The binder covers a patch of an acyl-CoA thioester hydrolase from Bacteroidota, formed by neighbouring strands, nearby loops and short helical stretches. Aromatic side chains lie across this surface, with charged ones around them. The binder is a nanobody (VHH) of 113 residues. Every structure and outcome here is a model's prediction, with no binding measured.

Target sequence: MTNSSNSAKFSHTIQVQAEDIDLLGHVNNVVYLRWVQEVATAHWHYAATENLKKLYLWVVLRHEIDYLRPAFLTDQIQGFTWVGEHQGAKFDRFVTLYRAGSEQLLASAKTTWCLLDATTLRPKRIDQDILAIL

Starting nanobody: DVQLQASGGGSVQAGGSLRLSCVASQNVSRFFLTGWYRQVPGSQRERVALIFGGNIDYAGSVEGRFTISRDNAKNSIYLQMNNLKPEDSAVYYCRADNRREYWGQGTQVTVSS

The predicted pose of the binder on its target:
Amino acid sequence: MTNSSNSAKFSHTIQVQAEDIDLLGHVNNVVYLRWVQEVATAHWHYAATENLKKLYLWVVLRHEIDYLRPAFLTDQIQGFTWVGEHQGAKFDRFVTLYRAGSEQLLASAKTTWCLLDATTLRPKRIDQDILAIL
Amino acid sequence: DVQLQASGGGSVQAGGSLRLSCVASQNVSRFFLTGWYRQVPGSQRERVALIFGGNIDYAGSVEGRFTISRDNAKNSIYLQMNNLKPEDSAVYYCRADNRREYWGQGTQVTVSS
């Protein structure tokens, strides 16, 4: 019997663009952070209903990112994301960025997100409507 | 920090079997990527088998002969190696990724003809 490690995680593919590249021929570290947010945002847009998107906004409170390997113009980036613990209005999210077609980990991140009510812009407690889809 | 302890290597004759084990200091379900690599002196470390993103992937040279598995209750990653060949002789390293890449210390497999 083969024991699977995990359910499949949400994944999102990013193409490296020419403007992402520094003078030294590799992707600027600031771009990695943009990719982390793109992967997270893609998951929310995939998982959330249109009603939930109208009710809620997310803002970042903190990013923790490890830069492990350079990325290059010829690369395609495979991002994976999943959520961790939540407390009050805060939800931890993890992102890994891999070089597509290989097993090379380029960067990993933990982001603390805060849920806001879209109308009042005040923090909103994470409840079952959010937990059911993430 | 994560610790990975590899074991189960040894010497066998061609056609034989071995089972490698890698015990992790954390529950193996917390790793996004787990697997086995091998290295012959003077060569680059090469992929043998991975559980990655919910899928299992094998190097072509071992497909059908080797089986990777995980056991969450024992915090372990296994490689069952059947029908071993002399070219399978190498140091085998387990790998697990969470926020970083973690590697075991290796276990020697020697297959004699």

Numbering runs sequentially along each chain and follows no antibody scheme. Each step makes replacements in the incumbent, the best binder so far, and is compared with it.

## Step 1

What does E101W do in the binder's CDR3?

Result: The modelled interaction gets much weaker. Binder Glu101 forms a salt bridge with target Arg69 and rests against Leu105. With tryptophan, the model finds no reliable placement for the nanobody, perhaps because a bulky, neutral ring cannot supply that charge pairing.

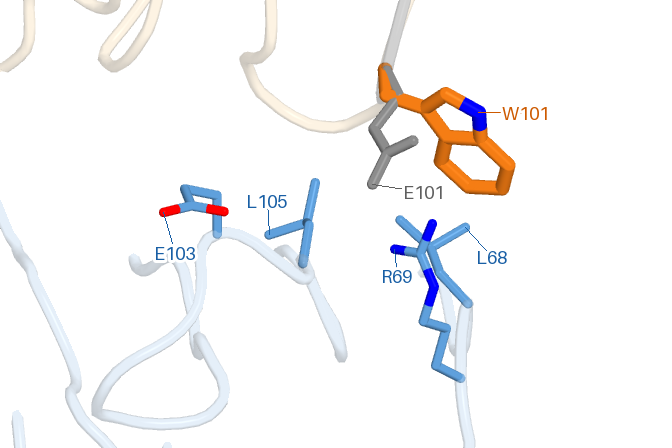
E101W overlaid on the earlier pose near target Arg69 and Leu105, with the old side chain gray, the new one orange and target residues blue. Here and below, any dashes link polar atoms that lie close in one sampled model; the description keeps to bonds found in a majority of the models.

## Step 2

How does R95K, at the start of CDR3, fare?

Result: It brings a large predicted loss. Binder Arg95 hydrogen-bonds to the backbone of target Glu103, whereas the lysine variant has no dependable binding position. The charge is unchanged, so arginine's reach and broad hydrogen-bonding tip probably matter.

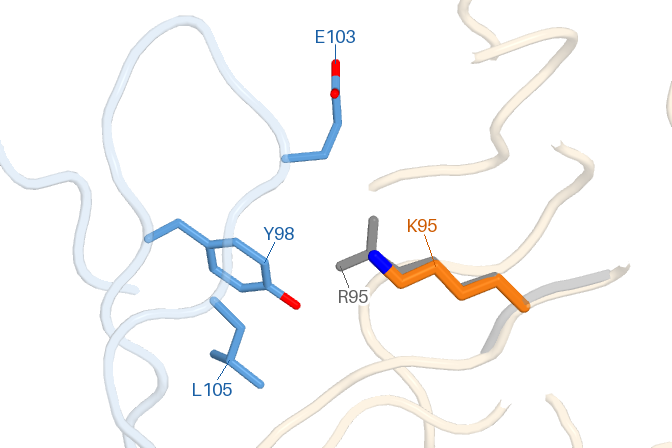
R95K overlaid on the earlier pose, with target Tyr98, Glu103 and Leu105.

## Step 3

What follows from F32Q+N98E, in CDR1 and CDR3?

Result: The modelled interaction gets much stronger, and this becomes the incumbent. Binder Phe32 lay against target Lys9, Phe80, Trp82 and Tyr98. Glutamine still lies against Phe80 and Tyr98 and adds hydrogen bonds to Lys9, Thr96 and Tyr98. Binder Asn98 only grazed the target, while glutamate rests on Trp82.

The nanobody also shifts, and binder Arg30 gains a backbone hydrogen bond to target Lys9. Satisfying polar groups among the rings plausibly helps, but neither replacement can be credited alone.

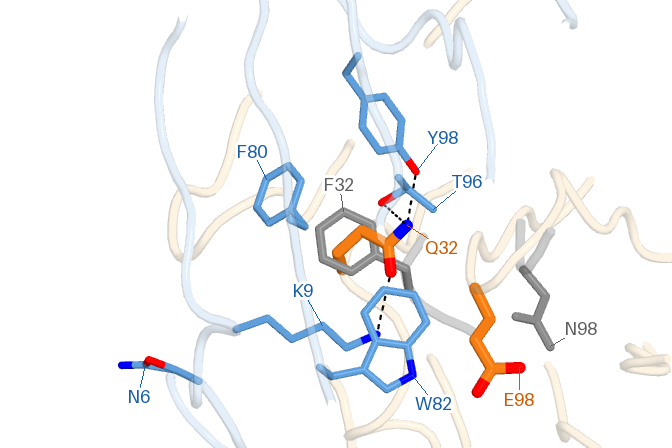
F32Q+N98E with target Lys9, Phe80, Trp82, Thr96 and Tyr98.

## Step 4

What happens with R99Y+E101P in CDR3?

Result: A large loss is predicted. Like the arginine, binder Tyr99 contacts target Phe94 and makes a backbone hydrogen bond to Ser108. Binder Pro101 touches target Leu105 but gives up the Arg69 salt bridge, and the nanobody moves. That missing bridge is a likely contributor, though the replacements are not separated.

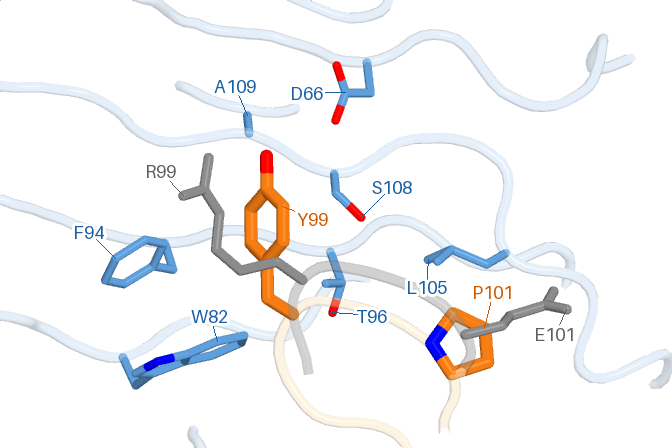
R99Y+E101P with target Phe94, Leu105, Ser108 and Ala109.

## Step 5

How does the binder respond to R30N+R99P, in CDR1 and CDR3?

Result: The modelled interaction gets weaker. Binder Asn30 keeps the backbone bond to target Lys9. Binder Pro99 sits against target Trp82, Phe94 and Ser108 but loses the backbone bond to Ser108, possibly because proline has no backbone NH. Binder Glu98 gains a hydrogen bond to target Trp82, while binder Gln32 loses those to Thr96 and Tyr98.

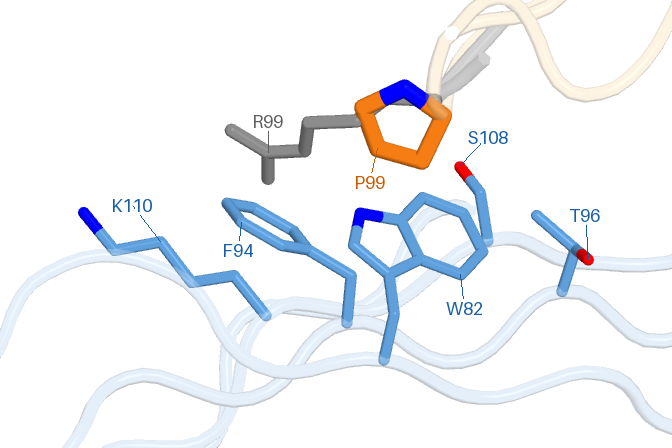
R99P with target Trp82, Phe94 and Ser108.

## Step 6

What is the effect of D97Y in CDR3?

Result: The predicted loss is large. Binder Asp97 lies against target Tyr98 and hydrogen-bonds to it. With tyrosine, the complex cannot be modelled with confidence, which suggests the site needs a compact hydrogen-bond acceptor.

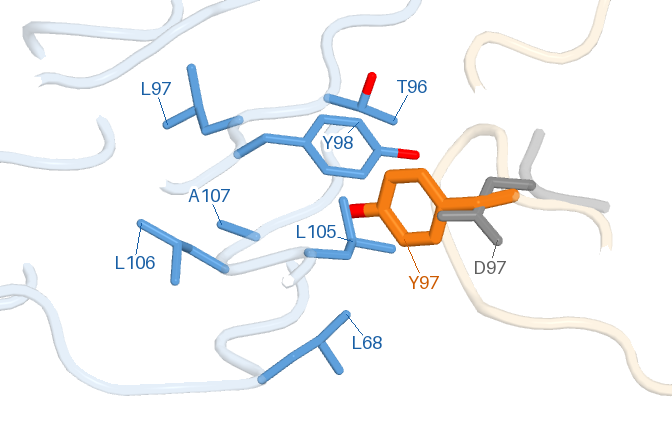
D97Y overlaid on the earlier pose, with target Thr96, Tyr98 and Leu105.

## Step 7

What comes of R100Y in CDR3?

Result: There is a predicted gain, and the replacement is carried forward. Binder Arg100 formed a salt bridge with target Asp66. Tyrosine hydrogen-bonds to that aspartate and lies against both it and Ser108. The added close contact seems to outweigh the lost charge pair.

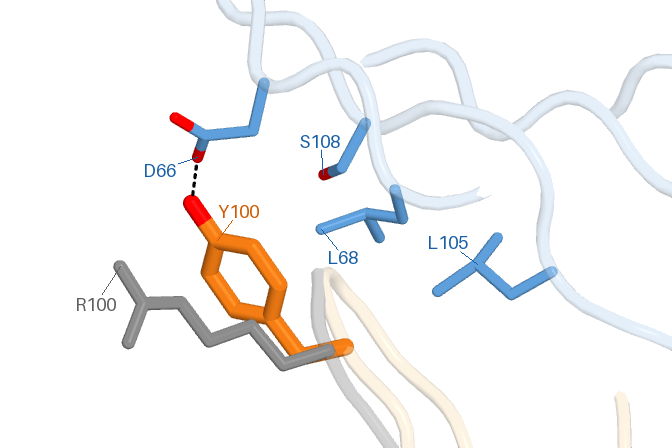
R100Y with target Asp66, Leu68 and Ser108.

## Step 8

What does R30S+D57K do in CDR1 and CDR2?

Result: The modelled interaction gets stronger, giving a new incumbent. Binder Ser30 preserves the backbone bond to target Lys9, although binder Gln32 loses its hydrogen bond to that lysine. Binder Asp57 had no lasting contact, whereas lysine forms a salt bridge with target Glu103. This new pairing is a plausible cause, but it is not tested alone.

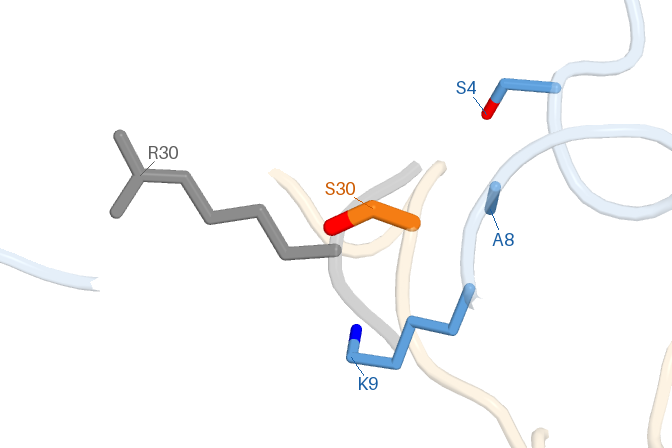
R30S with target Ser4, Ala8 and Lys9.

## Step 9

How does R99S fare in CDR3?

Result: A large predicted loss follows. Binder Arg99 lies along target Trp82 and Phe94, with its backbone bonded to Ser108. The serine variant has no trustworthy placement. Serine could in principle make the backbone bond, so the long side chain probably contributes by covering the rings.

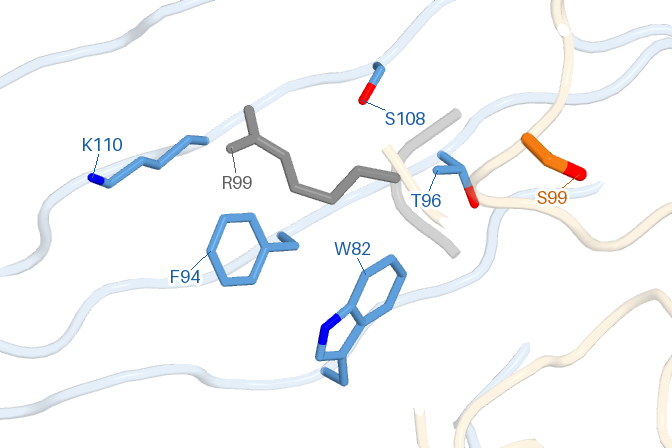
R99S overlaid on the earlier pose, with target Trp82, Phe94 and Ser108.

## Step 10

What happens with D97M in CDR3?

Result: The modelled interaction gets much weaker. Methionine lacks the carboxylate through which binder Asp97 engages target Tyr98, and no convincing complex emerges. Together with the tyrosine variant, this suggests that hydrophobic bulk cannot stand in for that hydrogen bond.

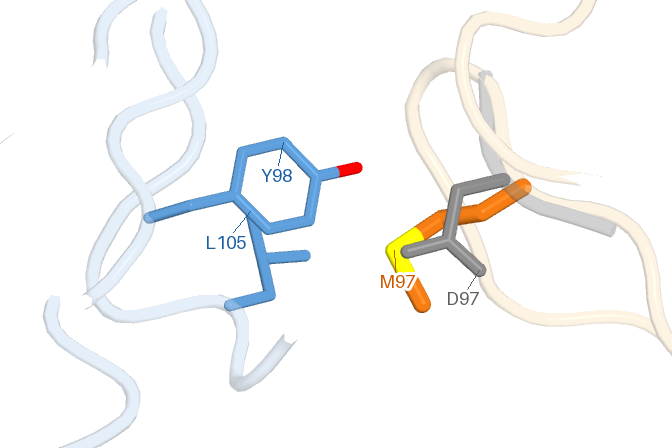
D97M with target Tyr98 and Leu105.

## Step 11

What follows from S30R+G54D, in CDR1 and CDR2?

Result: The prediction is essentially unchanged, and the incumbent stays. Binder Arg30 makes the same backbone bond to target Lys9 as serine, and binder Gln32 regains its bond to Lys9. Binder Gly54 brushes target Ser5, and aspartate only brushes Asn6 and Ser7. Position 30 appears tolerant because it acts through its backbone.

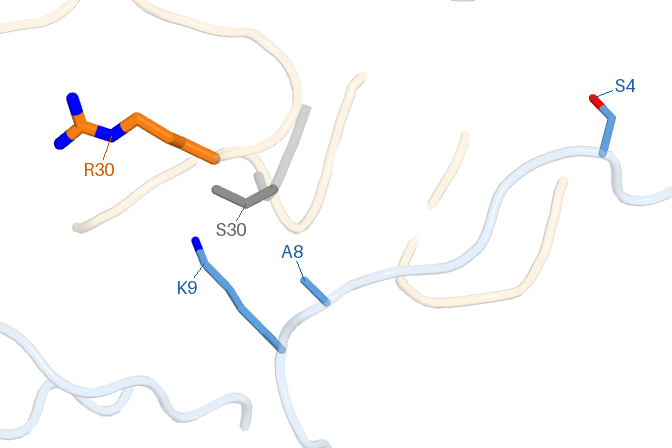
S30R with target Ser4, Ala8 and Lys9.

## Step 12

What is the effect of F31L+E98D, in CDR1 and CDR3?

Result: The modelled interaction holds about level, so neither replacement is kept. Binder residue 31 hardly reaches target Lys9 in either form. The shorter binder Asp98 only skims target Trp82 and Thr96, while binder Gln32 recovers its Lys9 hydrogen bond. Glutamate's close contact with Trp82 seems dispensable here.

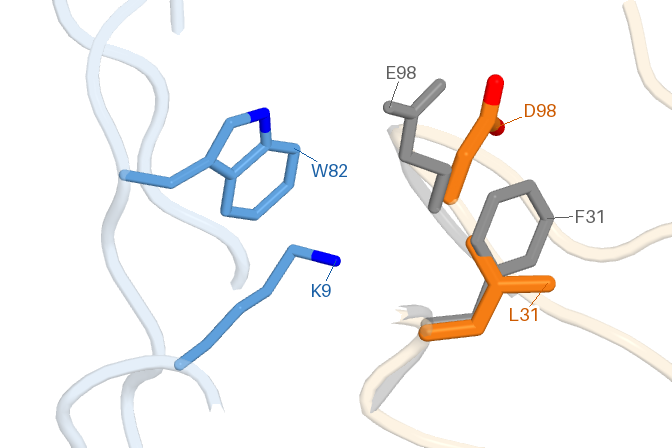
F31L+E98D with target Lys9 and Trp82.

## Step 13

How does E98K+R99V fare in CDR3?

Result: The model predicts a large loss. Binder Lys98 still rests on target Trp82, and binder Val99 retains arginine's contacts with Trp82, Phe94 and Ser108. Elsewhere some hydrogen bonds appear, while binder Glu101 loses its bond to the backbone of target Leu105. These contacts do not readily explain so big a drop.

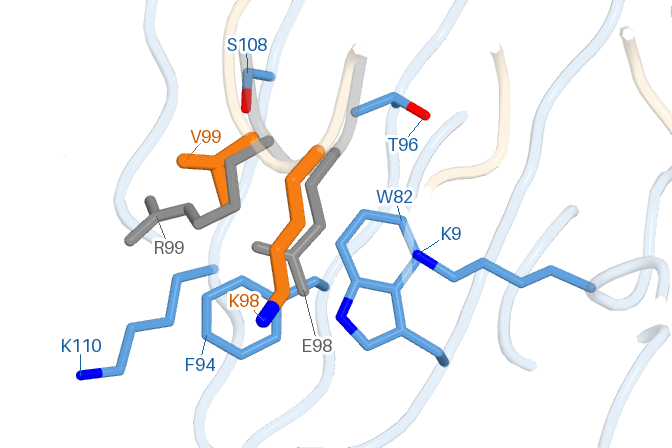
E98K+R99V with target Trp82, Phe94 and Ser108.

## Step 14

What does S29L+E101R do in CDR1 and CDR3?

Result: The modelled interaction gets far weaker, with no reliable arrangement of the chains. Binder Ser29 has no stable target contact, but binder Glu101 pairs with target Arg69 and bonds to the Leu105 backbone. Facing Arg69 with another positive charge is the likelier problem, though leucine may contribute.

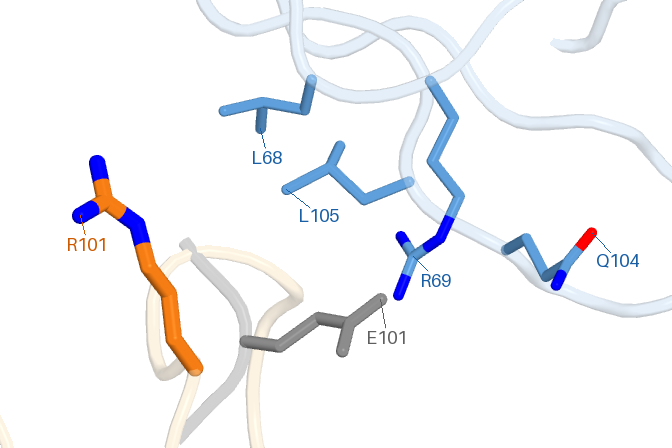
E101R overlaid on the earlier pose, with target Arg69 and Leu105.

## Step 15

What comes of F31V+Q32H in CDR1?

Result: It gives a large predicted loss. Binder Val31, like phenylalanine, only grazes target Lys9. Binder His32 keeps glutamine's hydrogen bonds to target Thr96 and Tyr98 and adds contact with Trp82, which binder Arg99 no longer lies against. The ring may crowd Arg99, but the contacts leave the size of the loss unexplained.

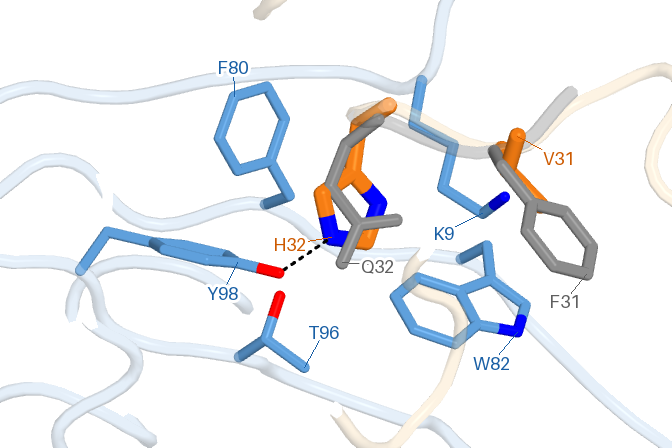
F31V+Q32H with target Lys9, Phe80, Trp82, Thr96 and Tyr98.

## Step 16

How does the binder respond to G54L in CDR2?

Result: The modelled interaction gets weaker. Where glycine skims target Ser5, leucine presses against Ala8. Binder Gln32 regains its bond to target Lys9, but binder Arg99 loses its contact with Trp82. Since aspartate was tolerated in step 11, hydrophobic bulk may matter more than losing glycine's flexibility.

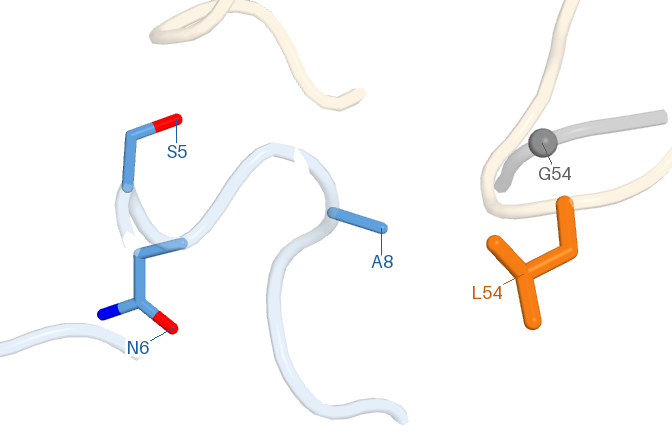
G54L with target Ser5, Asn6 and Ala8.

## Step 17

What happens with Q32N+E101Y, in CDR1 and CDR3?

Result: The outcome is a large predicted loss. The shorter binder Asn32 still hydrogen-bonds to target Tyr98, but no longer to Thr96. Binder Tyr101 makes no lasting contact, giving up target Arg69 and Leu105. The nanobody shifts, and binder Ser30 loses its bond to target Lys9. Either replacement could contribute.

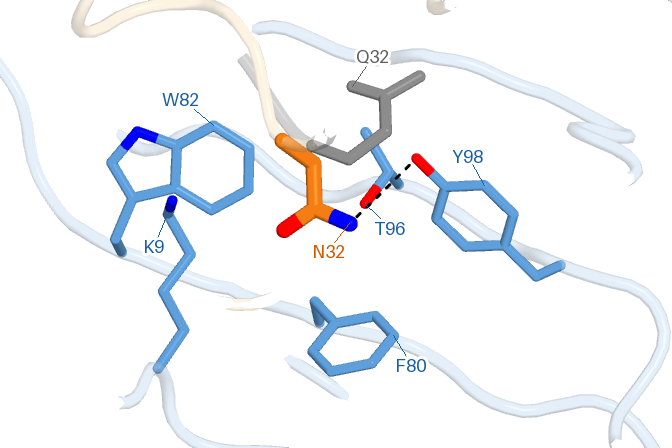
Q32N with target Lys9, Phe80, Trp82, Thr96 and Tyr98, the old binder overlaid on the new pose.

## What this target wants from a binder

The overall best design is the incumbent from step 8, carrying R30S+F32Q+D57K+N98E+R100Y. Its modelled interaction is much stronger than the starting nanobody's, and its interface is predicted with confidence.

Final nanobody: DVQLQASGGGSVQAGGSLRLSCVASQNVSSFQLTGWYRQVPGSQRERVALIFGGNIKYAGSVEGRFTISRDNAKNSIYLQMNNLKPEDSAVYYCRADERYEYWGQGTQVTVSS

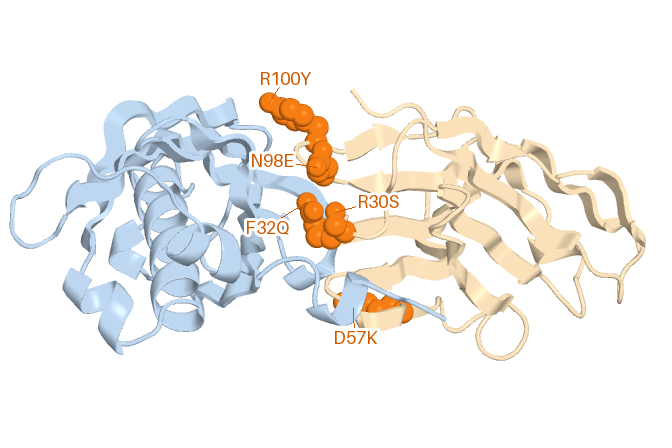
The final complex, with the target pale blue, the binder pale orange and side chains that differ from the start as orange spheres.

The predictions favor a CDR3 with closely matched chemistry. Binder Arg95 reaches the backbone of target Glu103, and compact binder Asp97 hydrogen-bonds to target Tyr98. Long binder Arg99 covers target Trp82 and Phe94 while its backbone bonds to Ser108. Binder Tyr100 offers a ring and a hydroxyl to target Asp66, and acidic binder Glu101 pairs with target Arg69.

Outside CDR3, they favor binder Gln32, a polar side chain long enough to bond with target Thr96 and Tyr98. They also favor positive charge near target Glu103, supplied by binder Lys57 and framework Arg47. Gln32 and Lys57 each arrived with another replacement, so their individual worth is inferred. Binder Phe52, never varied, lies across target Gln78, Phe80 and Tyr98.

Binder positions 30 and 31 look more forgiving, and 98 accepts either acidic residue. The predictions argue against lysine at 95, hydrophobic bulk at 54 or 97, and giving up Gln32, Arg99 or Glu101, even for a side chain that appears to make similar contacts.